The target is an isochorismatase-like domain-containing protein from an unclassified Frondihabitans.

Target sequence: MANMSEIISSGAALVVVDMQVGTLANARSQPADRLIVEVGRAINDFREAGRPVVFAISTGTPPGITQYGSQGRTWPSTDTELVDGIQAQEDELIIHRAAWSAFANTELHEHLTAAAVNQVVIVGIATTFGVESTARSAADLGYDVVVLDEAVSDPDPAGHDRTLTRVIPALGRVLSLGG

Starting minibinder: MTREDLYGLFYQFPSLAGYFLDGVEAVEDPELREALQEVLDAIDNGADADEVVELMEAADEELDRVEEEAQ

The two are predicted to dock like this:
């Protein structure tokens, strides 16, 4: 079975989804303190190997009508700051979008292509939304996709489990840092 | 709407999620607690999504006030 060392040496980039002040309360299937530790471990492993680490920030939700009414929310700027314990280095890309996928209307695909990346490892919040949407976009764009089960979280444990057991395995792979 | 539908709203109101998940009764600020309780009461009384969203927006405004006062 592939492990983090094998994935990193095969030329992966790490995509850290929405580890920001305004979303941390949604870390329930994996508690926030554990999520921060596991995401931090992934970040450190990629940095030590000289691999790209990209941070995605949600600035709000996309427009449109849903069963819960209209979307198109914009977060206060303080809610868009990366959480304590998760910090980008000066040379690491931070993308911003009012969308679910980190690829939607951002420079992420262009950035990864320029770095000759063909595999993405996705961590962060929320498993069923930003993480899953980013995974689906990456698969559609032709990347090999890995989601780290210990480094993603969701306010809905059942949704989190469904994404990891039913959705991601059909798009890529679910791997464990500790397994 | 049911209380389970709140999970879908947590993606639209991420800063409020913890207050609902930890229990509204634990909220110290009485105006914020009341605003959050109004969301739960409306859901329990069969309110539609538009009404619940308006109450969520009102609770979000109360949270902004609480955070400003804590500065």
């Amino acid at each position: 079975m592939a492990n983090m060392s094998e994935i990193i040496s095969s030329g992966a980039a790490l995509v850290v989804v929405d580890m920001q002040v305004g979303t941390l309360a949604n870390a329930r299937s994996q508690p926030a303190d554990r999520l921060i530790v596991e995401v931090g471990r992934a970040i450190n492993d990629f940095r030590e190997a000289g691999r790209p680490v990209v941070f995605a920030i949600s600035t709000g939700t996309p427009p449109g009508i849903t069963q819960y009414g209209s979307q198109g929310r914009t977060w206060p700027s303080t809610d868009t700051e990366l959480v304590d314990g998760i910090q980008a280095q000066e040379d690491e890309l931070i993308i911003h979008r009012a969308a679910w996928s980190a690829f939607a209307n951002t420079e992420l695909h262009e950035h990864l292509t320029a770095a000759a990346v063909n595999q993405v490892v996705i961590v962060g919040i929320a498993t069923t939304f930003g993480v899953e949407s980013t995974a689906r976009s990456a698969a559609d764009l032709g990347y090999d996709v890995v989601v780290l089960d210990e480094a993603v979280s969701d306010p809905d444990p059942a949704g989190h489990d469904r994404t990891l057991t039913r959705v991601i395995p059909a798009l890529g792979r679910v791997l464990s840092l500790g397994g | 709407m049911t209380r389970e539908d709140l999970y879908g709203l947590f993606y639209q109101f991420p800063s409020l999620a913890g207050y609902f998940l930890d229990g509204v009764e634990a909220v110290e600020d009485p105006e914020l607690r009341e605003a959050l309780q109004e969301v739960l009461d409306a859901i329990d009384n069969g309110a539609d999504a538009d009404e619940v969203v308006e109450l969520m927006e009102a609770a979000d405004e109360e949270l902004d006030r609480v955070e400003e006062e804590a500065q």

Every structure and outcome here reflects a computed prediction of the interface, not a laboratory measurement.

## Mutant 1: A17->G

The binder's A17, in helix 2, grazes target A25 and N26. How does A17->G change binding?

Result: It leaves predicted binding about as is, so the starting design stays. Glycine brushes only target N26, suggesting that the alanine methyl adds little at this stage.

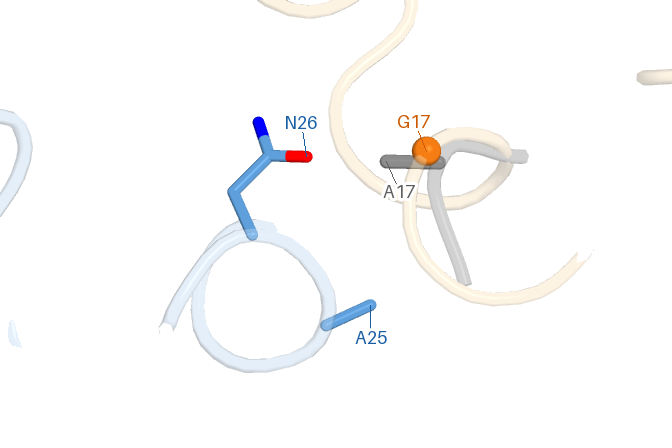
A17->G beside target A25 and N26, with the old side chain gray, the new one orange and target residues blue. These views use one predicted model apiece and draw its polar contacts as dashes; the description keeps to bonds found in a majority of the models.

## Mutant 2: F13->D and A49->K

Binder loop residue F13 rests against target R73, and A49 in helix 4 against target Y68. Would F13->D with A49->K bind any differently?

Result: Yes, it is predicted to bind more weakly. Binder K49 reaches target Q67 as well as Y68. Binder D13 and D60 form salt bridges with target R73, but E57 loses its own. The new pairing may not repay the lost ring, though either substitution could be responsible.

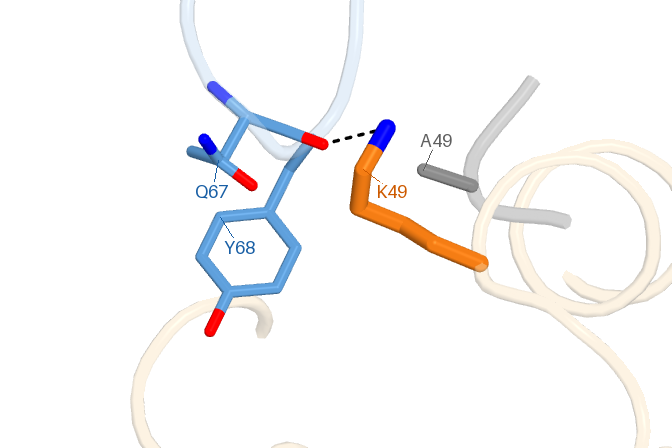
A49->K with target Q67 and Y68.

## Mutant 3: P14->L and D22->Y

In binder helix 2, P14 touches target G22 and W75, and D22 forms a salt bridge with target R28. Do P14->L and D22->Y make a better binder?

Result: No, the prediction is a poorer one. Leucine adds contact with target T23, while tyrosine trades the salt bridge for a hydrogen bond to target A27's backbone. Losing either the charge pair or proline's rigidity could explain it.

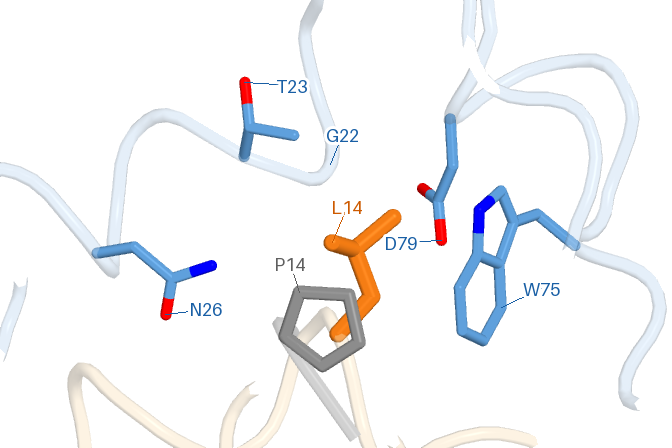
P14->L among target G22, T23 and W75.

## Mutant 4: F10->K

F10, in binder helix 1, leans on target P155. Is F10->K likely to harm binding?

Result: Yes, it is predicted to be harmful. Lysine still reaches P155, but binder Y7 loses that contact, and binder Y11 loses target W100. The ring may help seat its neighbors.

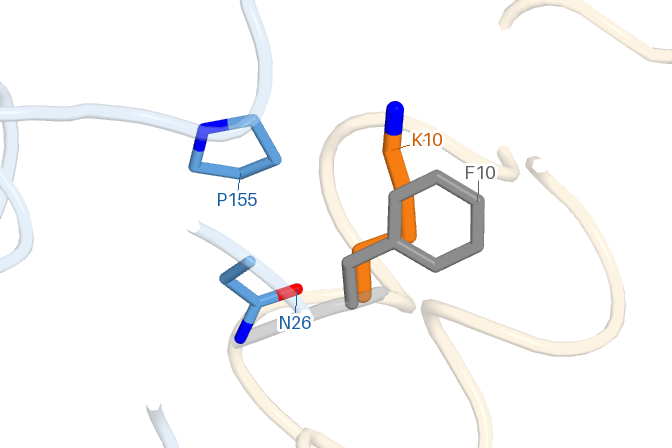
F10->K near target N26 and P155.

## Mutant 5: Y11->M

Y11, in binder helix 1, nestles among target W100, A126, F129, D154 and P155, hydrogen bonding to T128 and D154. What does Y11->M do to binding?

Result: It boosts predicted binding and is carried forward. Methionine gives up those hydrogen bonds but keeps the nonpolar contacts, so a flexible, greasy side chain may suit this pocket better. Elsewhere, binder D5 gains a hydrogen bond to target Y68, and binder P14's backbone gains one to target N26.

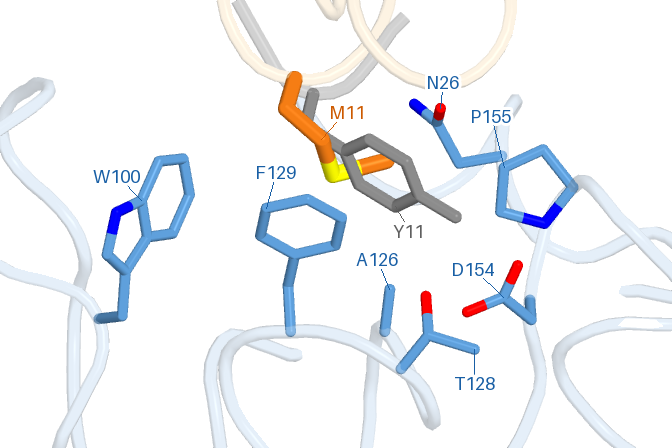
Y11->M among target W100, A126, T128, F129, D154 and P155.

## Mutant 6: S15->R and Y19->V

In binder helix 2, S15 hydrogen bonds to target D79, while Y19 has no consistent target partner. Would S15->R with Y19->V bind any differently from the best design so far?

Result: Yes, more strongly in the prediction, and both are kept. Arginine forms a salt bridge with target D79, and binder A17 settles against target A25 and N26. Charge pairing is a plausible cause, but valine's share is unknown.

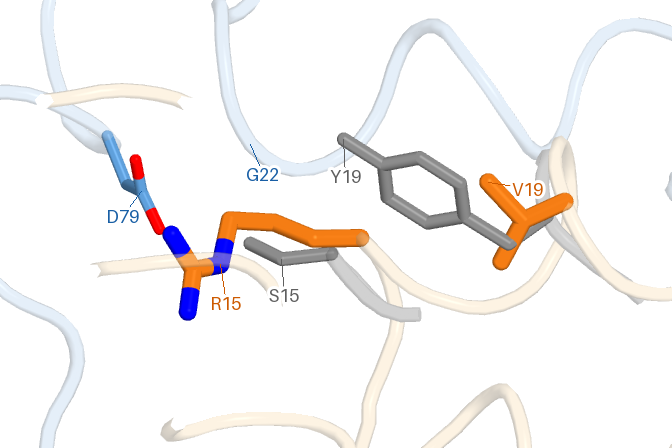
S15->R and Y19->V, with target G22 and D79.

## Mutant 7: Y7->V and E57->Q

Binder Y7 in helix 1 lies against target P155 and D156, and E57 in helix 4 pairs with target R73. Is the version with Y7->V and E57->Q a better binder?

Result: No, it is predicted to be far poorer. Valine misses target P155, and neutral glutamine only skims R73. Lost packing, the lost salt bridge or both may be to blame.

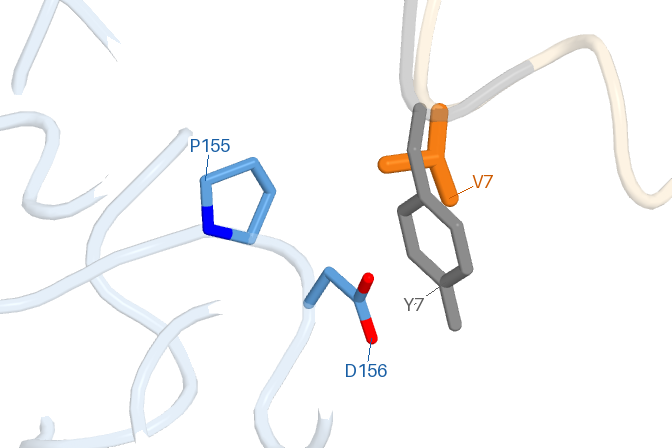
Y7->V beside target P155 and D156.

## Mutant 8: E4->D, A26->E and L36->A

Binder E4 in helix 1, A26 in a loop and L36 in helix 3 make no lasting target contact. Are E4->D, A26->E and L36->A likely to harm binding?

Result: No, together they are predicted to help, and all three are kept. The new residues make no lasting contact either, so the interface does not explain the gain.

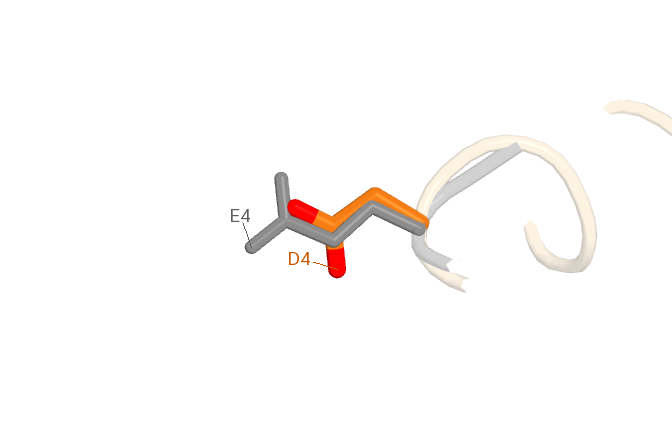
E4->D, with no target residue close enough to draw.

## Mutant 9: D5->V, G8->M and M11->W

In binder helix 1, D5 hydrogen bonds to target Y68, G8 grazes it, and M11 occupies the pocket by target W100. How do D5->V, G8->M and M11->W change binding?

Result: They sharply erode predicted binding. Valine and methionine both touch target Y68, but the hydrogen bond disappears, as does binder M1's contact there. Tryptophan keeps the pocket contacts and may crowd them, though its effect is not isolated.

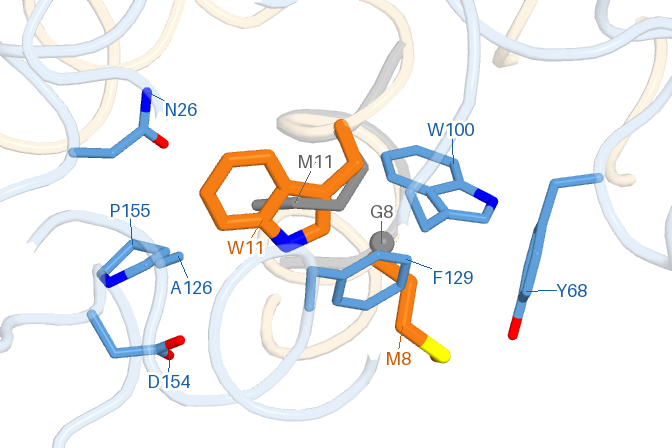
M11->W and G8->M with target Y68, W100, A126, F129 and P155.

## Mutant 10: E54->A

E54, in binder helix 4, has no regular target partner. Would E54->A make the design bind any differently?

Result: No, predicted binding is essentially the same, and the substitution is not kept. Alanine finds no partner either, which probably explains the indifference.

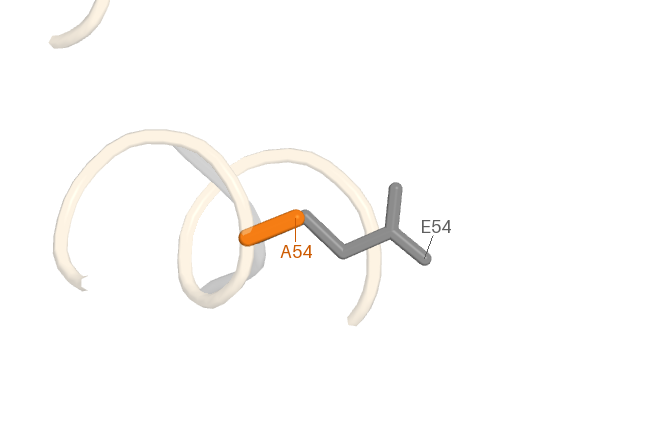
E54->A, with no target residue near enough to show.

## Mutant 11: L21->E

L21, in binder helix 2, sits against target R28 and P155. Does L21->E give a better binder than the best design so far?

Result: No, it is predicted to be poorer. Glutamate keeps both contacts and adds a salt bridge to R28, while binder P14 loses its hydrogen bond to target N26. Partly burying a charge may cost more than the bridge returns.

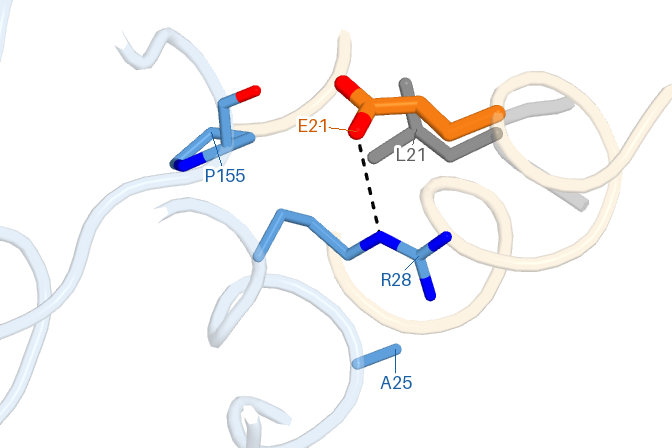
L21->E with target A25, R28 and P155.

## Mutant 12: F10->L and L21->E

Binder F10 and L21 both touch target P155, and L21 also meets target R28. Is combining F10->L with L21->E likely to be harmful?

Result: Yes, the predicted harm is large. Neither new residue holds target P155, leucine merely brushes target N26, and glutamate makes no salt bridge. The drop exceeds that of L21->E alone, again suggesting that the phenylalanine ring matters.

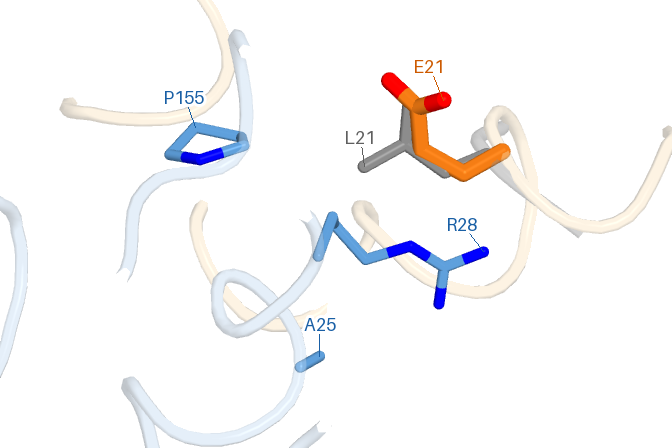
L21->E in the double mutant, near target A25, R28 and P155.

## Mutant 13: M11->Y and R15->S

Binder M11 sits in the pocket by target W100, and R15 pairs with target D79. How does restoring the original residues, M11->Y and R15->S, change binding?

Result: It erodes predicted binding. Tyrosine regains its hydrogen bonds to target T128 and D154, while serine bonds to target G22's backbone and leaves D79. This fits the earlier hints that methionine and a charge pair suit these sites.

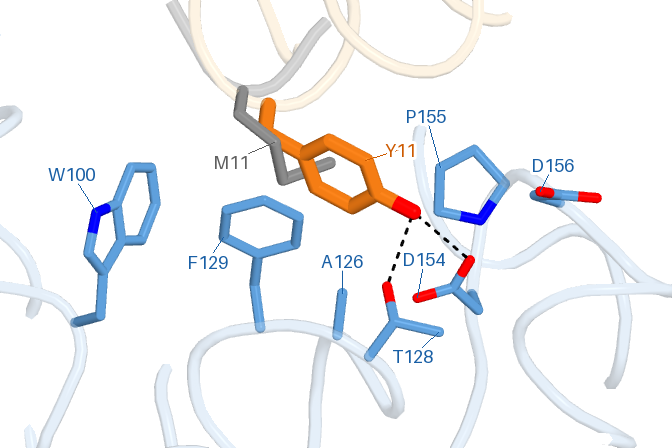
M11->Y among target W100, T128, F129 and D154.

## Mutant 14: Y7->E, M11->Y and L21->W

Binder Y7, M11 and L21 surround target P155, also touching target D156, W100 and R28, respectively. Would a mutant with Y7->E, M11->Y and L21->W bind any differently?

Result: Yes, it is predicted to bind far more weakly. Glutamate pairs with target R28, which loses its bridge to binder D22, and lies near the like charge of target D156. Tryptophan spreads onto target A25 and N26. Repulsion may compound the cost of returning tyrosine to the pocket.

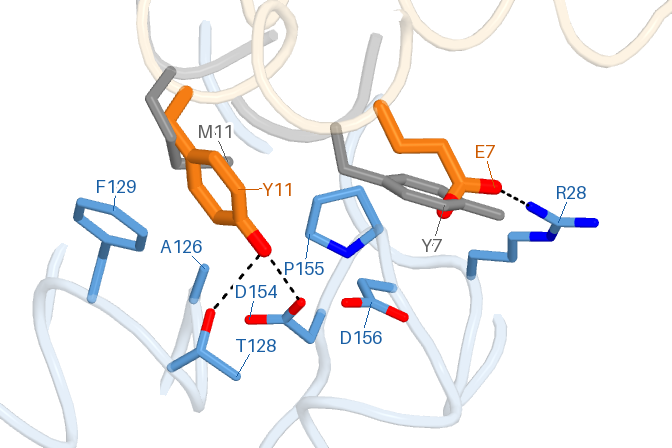
M11->Y and Y7->E with target R28, T128, D154, P155 and D156.

## Mutant 15: M1->I

M1, in the binder's opening loop, touches target Y68. Is the M1->I version a better binder?

Result: No, the two are predicted to be on par, and methionine stays. Isoleucine has no stable target contact, so this one seems dispensable.

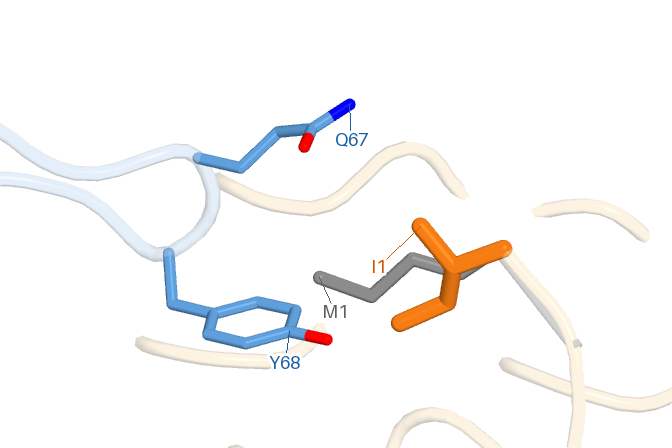
M1->I near target Q67 and Y68.

## Mutant 16: D5->F and V53->N

Binder D5 hydrogen bonds to target Y68, and V53 in helix 4 presses against the same residue. Are D5->F and V53->N likely to harm binding?

Result: Yes, they are expected to. Phenylalanine touches target Q67 and Y68 without the hydrogen bond, while asparagine bonds to target R73 and the Y68 backbone. Binder Q12 switches from target R73 to T61 and Q71. The new polar contacts may not make up for the previous fit around Y68.

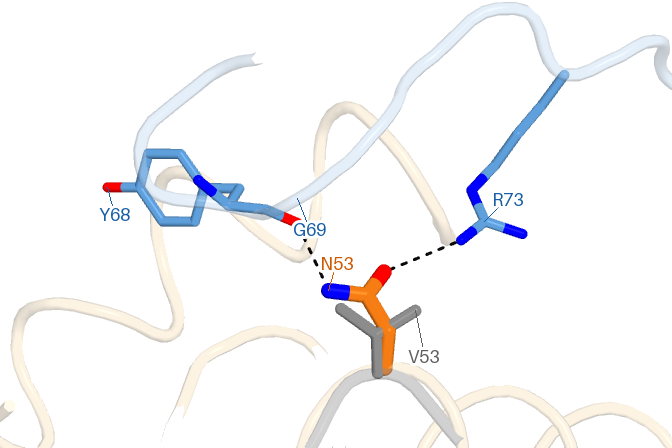
V53->N beside target Y68, G69 and R73.

## Mutant 17: G8->Y, M11->Y and E67->R

Binder G8 skims target Y68, M11 occupies the nonpolar pocket, and E67 in helix 4 has no consistent partner. What do G8->Y, M11->Y and E67->R do to binding?

Result: They weaken predicted binding. Binder Y8 meets target Y68 as binder L9 loses it, and arginine forms a salt bridge with target D79. The pocket tyrosine, again bonded to target T128 and D154, could account for the drop, but the effects are not separated.

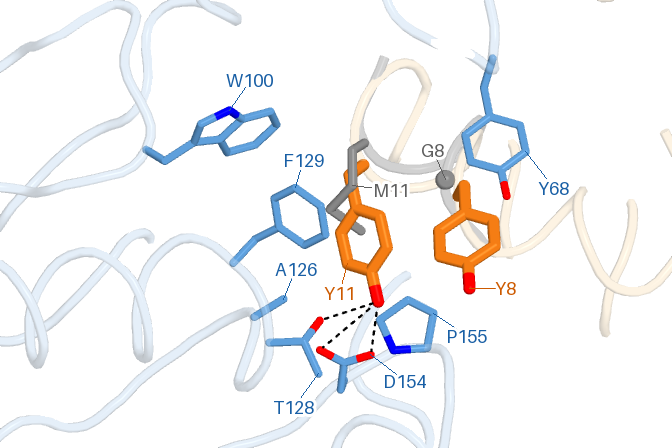
M11->Y and G8->Y with target Y68, W100, T128 and D154.

## What this target wants

The best design overall is mutant 8, predicted to bind far better than the start. It carries E4->D, Y11->M, S15->R, Y19->V, A26->E and L36->A.

Final sequence: MTRDDLYGLFMQFPRLAGVFLDGVEEVEDPELREAAQEVLDAIDNGADADEVVELMEAADEELDRVEEEAQ

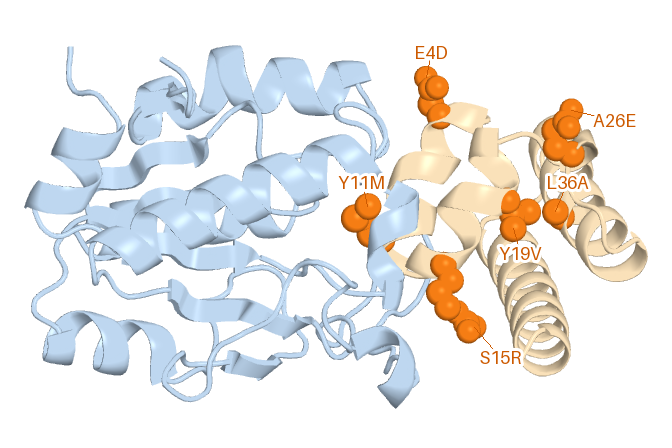
The final complex, with the target pale blue, the binder pale orange and side chains that differ from the start as orange spheres.

The predictions favor methionine over tyrosine at binder position 11, in the pocket of target W100, A126, F129 and P155. Around target P155 they favor aromatic or nonpolar side chains, supplied by binder Y7, F10 and L21.

They also favor designs that pair binder R15 with target D79, D22 with target R28 and E57 with target R73, and that keep binder D5, a small G8 and a nonpolar V53 around target Y68. These preferences, like those for binder Y7, F13 and P14, are less certain because they come from combined substitutions.

The predictions argue against lysine at binder position 10, glutamate at 21 and, more tentatively, an acid near target D156 or bulky rings at 11. Above all, they discourage giving up a good nonpolar fit just to add a hydrogen bond or salt bridge.